Mutating a nanobody against a clostridial heavy-metal-associated domain

The target is a heavy-metal-associated domain-containing protein from Clostridia: MSRRYHVYSLSDPSKAQRIVGEIGKMDGVKKVDISEDLREMDIDADSAEFSAVMDRVVNICNKVSYGCEVKYKFS

The starting nanobody, numbered sequentially along its chain, is: EVQLLESGGGLVQPGGSLRLSCAASGRTARNLDTGWFRQAPGKGREFVATIRWGDGNTYYGDSVKGRFTISRDNSKNTAYLQMNSLRAEDTAVYYCAAPFVTADDVDDPEEYDYWGQGTQVTVSS

All structures and changes in binding described here come from computation, not measurement.

1. How does Asn31→Tyr, in the binder's CDR1, compare with the starting design? Prediction: It underperforms in silico by a wide margin. Asn31 rests against target Asp27, whereas with tyrosine the nanobody cannot be placed reliably on the target. The aromatic ring may be too large for this spot beside a target loop. The starting design remains the best so far.

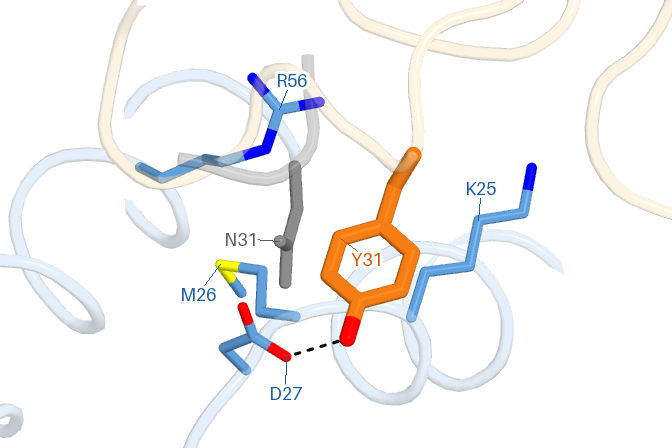
Asn31→Tyr near target Lys25, Met26, Asp27 and Arg56, with the old side chain gray, the new one orange and target residues blue. These views use one predicted model apiece and draw its polar contacts as dashes; only those that persist from model to model count as bonds in the text.

2. What follows from Asp113→Glu in the binder's CDR3? Prediction: The candidate underperforms the starting design in silico and is set aside. Aspartate and glutamate alike lie against target Lys63 and form a salt bridge with it, so the contacts do not explain the decline. The longer, more flexible side chain may simply be harder to accommodate.

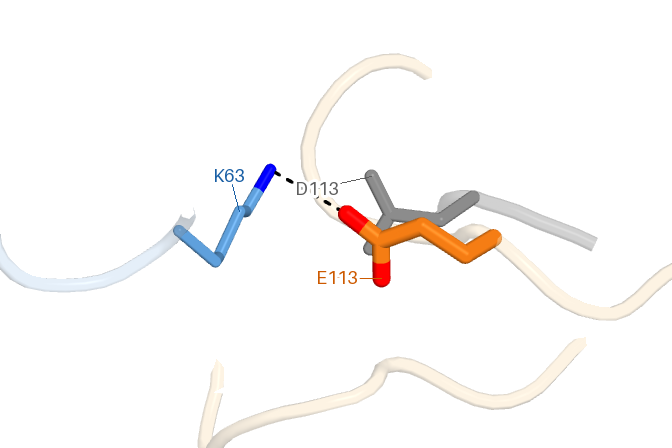
Asp113→Glu with target Lys63.

3. How does the binder fare with Phe100→Asn in CDR3? Prediction: In silico it is about level with the starting design, which stays in place. Phe100 leans on target Asn59 and Lys63, while the smaller, polar asparagine reaches only Asn59. Binder Thr28 also loses touch with target Ala52, and binder Arg30 loses its salt bridge to target Asp27. Neither the ring nor these contacts seem essential.

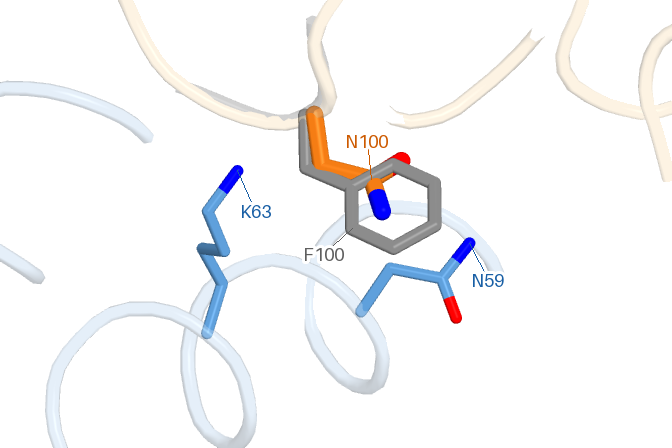
Phe100→Asn with target Asn59 and Lys63.

4. What is the effect of Asp104→Pro in the binder's CDR3? Prediction: This candidate underperforms in silico and is dropped. Asp104 only grazes target Arg18, yet the proline version has no dependable binding position. Proline removes a negative charge near that arginine and restricts the loop's backbone, and either could be responsible.

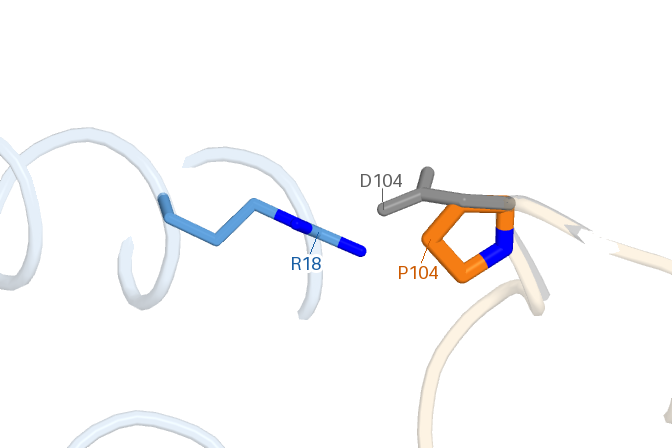
Asp104→Pro overlaid on the earlier design's pose, with target Arg18.

5. How does Thr28→Ser in the binder's CDR1 turn out? Prediction: It outperforms the starting design in silico and becomes the best design so far. Like threonine, serine sits against target Ala52 and Arg56, but it adds a hydrogen bond to the Ala52 backbone. Next door, binder Arg27 gains a hydrogen bond to target Ser51 and a salt bridge to target Asp55. Shedding a methyl group probably lets the hydroxyl settle closer to the target helix.

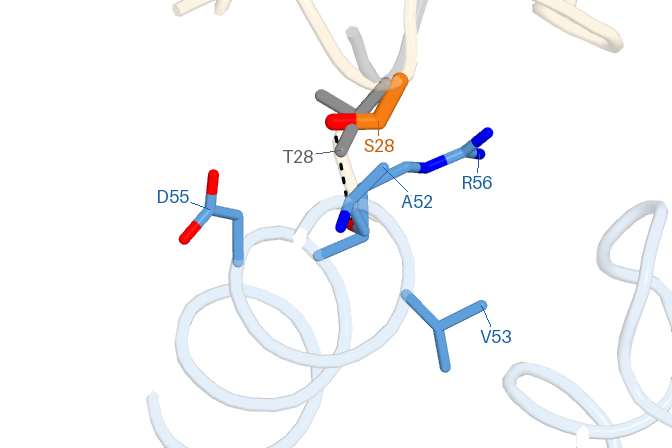
Thr28→Ser with target Ala52, Val53, Asp55 and Arg56.

6. With Ser28 in place, what does Arg27→Asn in the binder's CDR1 do? Prediction: The candidate roughly matches the best design so far in silico, and arginine stays. Arg27 hydrogen-bonds to target Ser51, touches Ser51 and Ala52, and forms a salt bridge with target Asp55. Asparagine gives up Ser51 but keeps Ala52 and hydrogen-bonds to Asp55. A neutral polar group apparently serves about as well as a charge here.

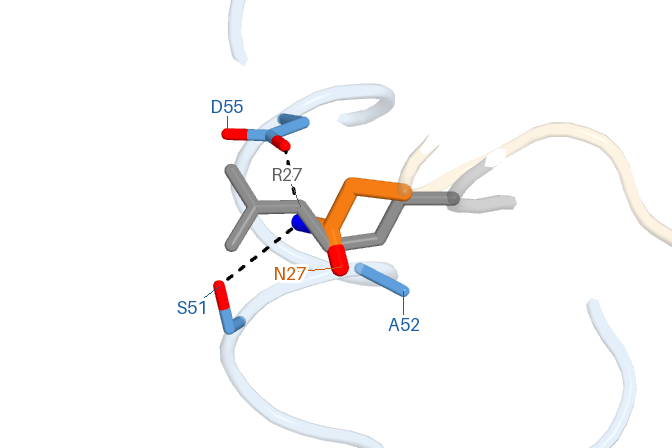
Arg27→Asn with target Ser51, Ala52 and Asp55.

7. What comes of Arg30→Gly in the binder's CDR1? Prediction: In silico it outperforms the best design so far, and Gly30 is carried forward with Ser28. Arginine's salt bridges to target Asp27 and Glu49 vanish, while the position's backbone hydrogen bond to target Arg56 survives. Binder Arg27 leaves target Ser51, Ala52 and Asp55 and hydrogen-bonds to the backbone of target Ala48. Binder Ser28 and Asn31 gain hydrogen bonds to the backbones of target Asp27 and Lys25, respectively. Glycine's small size and flexibility may let CDR1 fit more closely, outweighing the lost charge pairing.

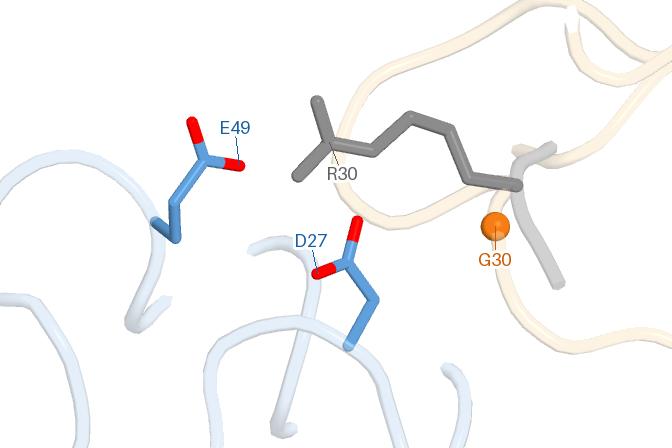
Arg30→Gly with target Asp27 and Glu49.

8. How does the binder respond to Ser28→Arg in CDR1? Prediction: It heavily underperforms the best design so far in silico, so serine is retained. Ser28 hydrogen-bonds to the backbone of target Asp27, uses its own backbone to bond with target Glu49 and Arg56, and touches target Ala52. With arginine, no credible arrangement of the complex emerges. A long cation probably cannot fit this close site, particularly beside the positive Arg56.

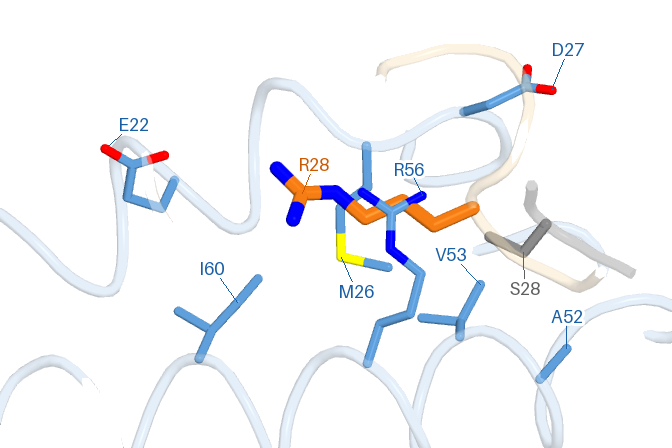
Ser28→Arg overlaid on the earlier design's pose, with target residues including Asp27, Ala52, Val53 and Arg56.

9. What does Thr102→Arg in the binder's CDR3 bring? Prediction: The candidate underperforms severely in silico and is discarded. Thr102 hydrogen-bonds through its backbone to target Arg18 and Glu22, and through its side chain to target Glu22 and Lys25. The arginine variant leaves the binding position uncertain. Although arginine could in principle pair with Glu22, it likely crowds this network and brings positive charge near Arg18 and Lys25.

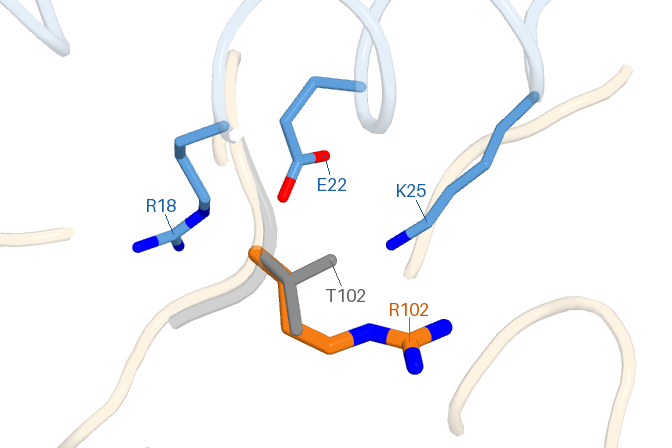
Thr102→Arg overlaid on the earlier design's pose, with target Arg18, Glu22 and Lys25.

10. Where does Tyr114→Gly, in the binder's CDR3, leave the design? Prediction: It underperforms in silico, falling far behind, and is not kept. Tyr114 only brushes target Arg56 and Asn59, and glycine makes no lasting contact. Yet the nanobody shifts on the target: binder Arg27 loses its hydrogen bond to target Ala48, and binder Ser28 loses those to target Asp27 and Arg56. The tyrosine may support the nanobody's own loops, which would explain effects so far from the mutation.

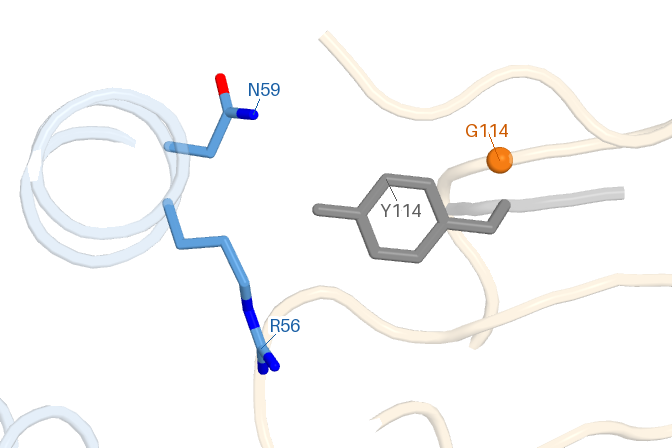
Tyr114→Gly with target Arg56 and Asn59.

11. How does Arg52→Ile in the binder's CDR2 compare? Prediction: There is little difference in silico, and the best design so far stands. Neither side chain touches the target consistently, which probably explains the tolerance. Elsewhere, binder Arg27 gains contact with target Ala52, while binder Gly30 loses its hydrogen bond to target Arg56 and binder Thr102 loses its side-chain bond to target Glu22.

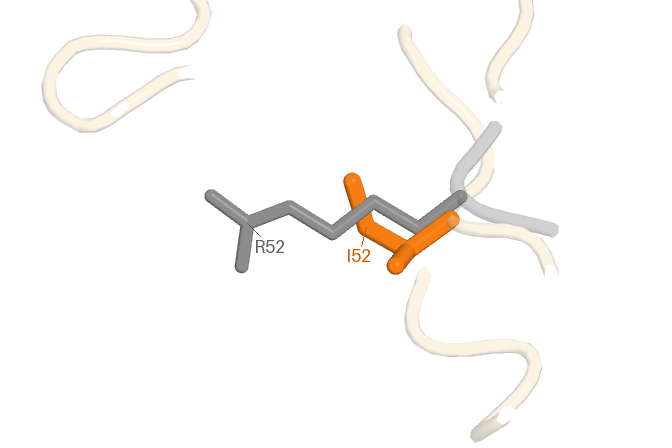
Arg52→Ile, with no target residue near enough to be drawn.

12. What happens with Asp113→Asn in the binder's CDR3? Prediction: The candidate holds about even in silico and is not adopted. The salt bridge to target Lys63 fades to a faint touch, and a backbone hydrogen bond to that lysine passes from binder Glu111 to Glu110. In the framework, binder Val2 meets target Arg56 and binder Glu1 approaches the like-charged target Asp55. Since asparagine is tolerated and glutamate underperformed in the earlier background, length may matter more than charge at position 113.

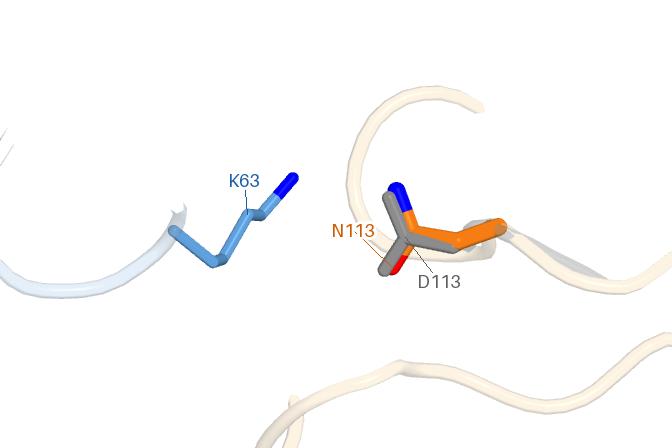
Asp113→Asn with target Lys63.

13. What is the result of Asn31→His in the binder's CDR1? Prediction: It greatly underperforms the best design so far in silico, and asparagine remains. Asn31 now hydrogen-bonds to the backbone of target Lys25 as well as resting on target Asp27. Histidine, like tyrosine, yields no trustworthy placement on the target. It can form hydrogen bonds too, so the bulk and shape of its ring are the likelier obstacle.

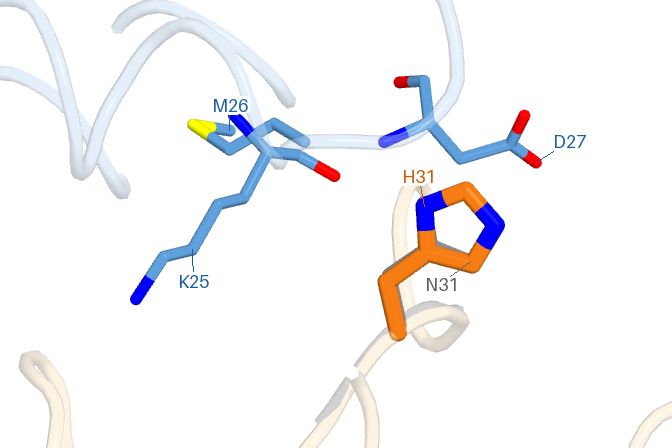
Asn31→His with target Lys25, Met26 and Asp27.

14. How does Asn31→Gly fare at the same binder position? Prediction: The candidate underperforms in silico and is left behind. Glycine lacks asparagine's hydrogen bond to target Lys25 and only skims target Asp27 and Arg56. Binder Ser28 also loses its hydrogen bond to target Asp27, and binder Glu111 its bond to target Lys63. Taken with the ring substitutions, this suggests the site needs a compact polar side chain, and that merely making room is not enough.

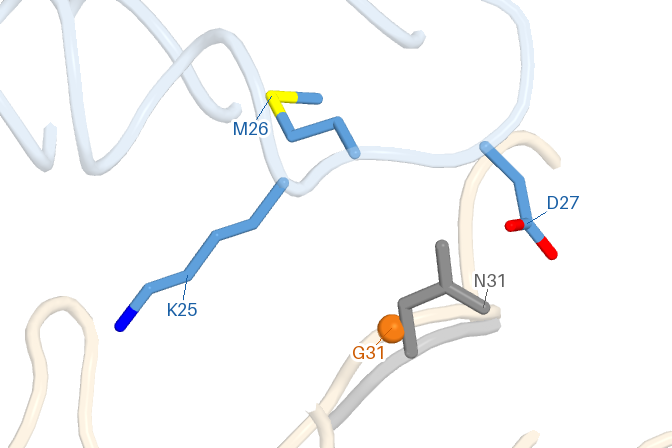
Asn31→Gly with target Lys25, Met26 and Asp27.

15. What does Ser28→Asn in the binder's CDR1 produce? Prediction: In silico it underperforms the best design so far, which keeps its serine. Asparagine hydrogen-bonds to target Asp27 and lies against target Arg56, but loses serine's contact with target Ala52 and its backbone bonds to target Glu49 and Arg56. Binder Arg27 trades its bond to target Ala48 for a salt bridge with Glu49 and contact with Ala52, and binder Trp53 reaches target Lys25. Meanwhile, binder Gly30 loses its bond to Arg56 and binder Asn31 its contact with Asp27. As with threonine and arginine, a side chain larger than serine seems to seat CDR1 less well.

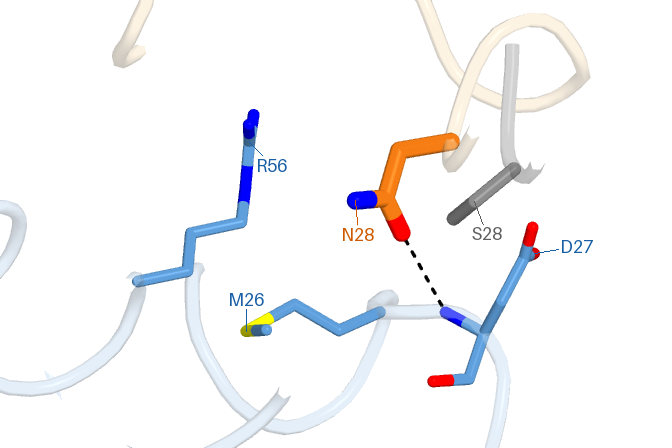
Ser28→Asn with target Met26, Asp27 and Arg56, the old binder overlaid on the new pose.

16. How does the design respond to Gly54→Asp in the binder's CDR2? Prediction: It outperforms the best design so far in silico, and the mutation is kept. Glycine has no persistent target contact, whereas aspartate forms a salt bridge with target Lys25. Binder Val2 also comes to rest on target Arg56. The gain plausibly comes from giving CDR2 a charge complementary to a lysine that CDR1 and CDR3 already engage.

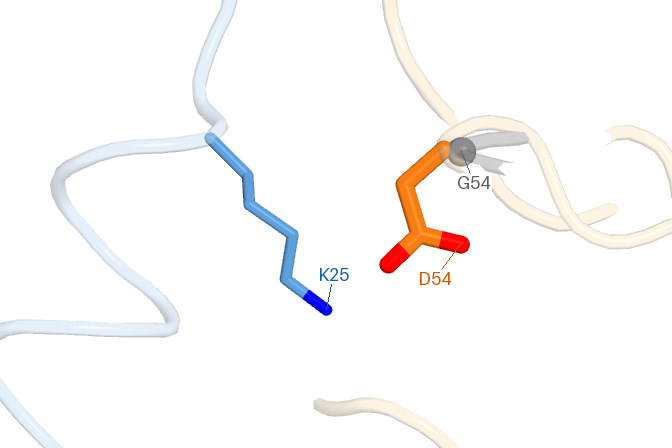
Gly54→Asp with target Lys25.

The best design overall combines Thr28→Ser, Arg30→Gly and Gly54→Asp. It far outperforms the starting design in silico, although its predicted interface carries only moderate confidence.

Its sequence is: EVQLLESGGGLVQPGGSLRLSCAASGRSAGNLDTGWFRQAPGKGREFVATIRWDDGNTYYGDSVKGRFTISRDNSKNTAYLQMNSLRAEDTAVYYCAAPFVTADDVDDPEEYDYWGQGTQVTVSS

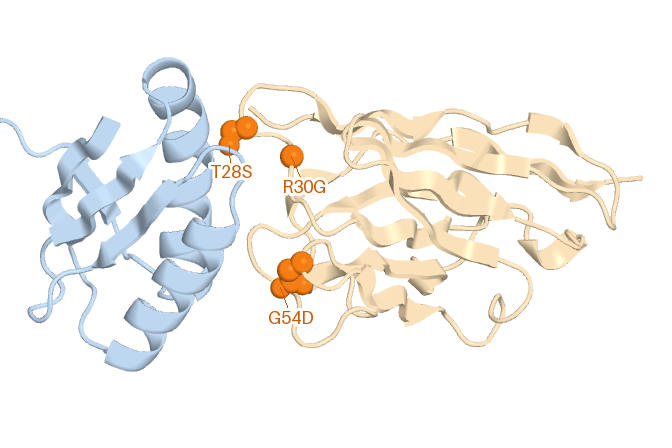
The whole final complex, with the target pale blue, the binder pale orange and side chains that differ from the start as orange spheres.

What does this target want from a binder? In CDR1, the predictions favor small residues that allow backbone hydrogen bonding. Serine suits binder position 28, against target Asp27, Ala52 and Arg56. Glycine suits position 30, bonding to target Asp27 and Arg56, and asparagine suits position 31, along the target's Lys25 to Asp27 stretch. In CDR2, they favor aspartate at position 54, opposite target Lys25.

In CDR3, the predictions favor keeping the compact, polar Thr102 among target Arg18, Glu22 and Lys25, along with Asp104, which forms a salt bridge to Arg18 in the final model, and Tyr114, a likely structural support. Binder Val101 lies against target Glu22, Ile60 and Lys63, but no mutation tests it. Binder positions 27, 100 and 113 each tolerate asparagine, and position 52 tolerates isoleucine.

The predictions weigh against side chains larger than serine at binder position 28, rings or glycine at 31, arginine at 102, proline at 104, glutamate at 113 and glycine at 114. Overall, they suggest that a close fit matters most, and that a salt bridge helps only where it leaves that fit intact.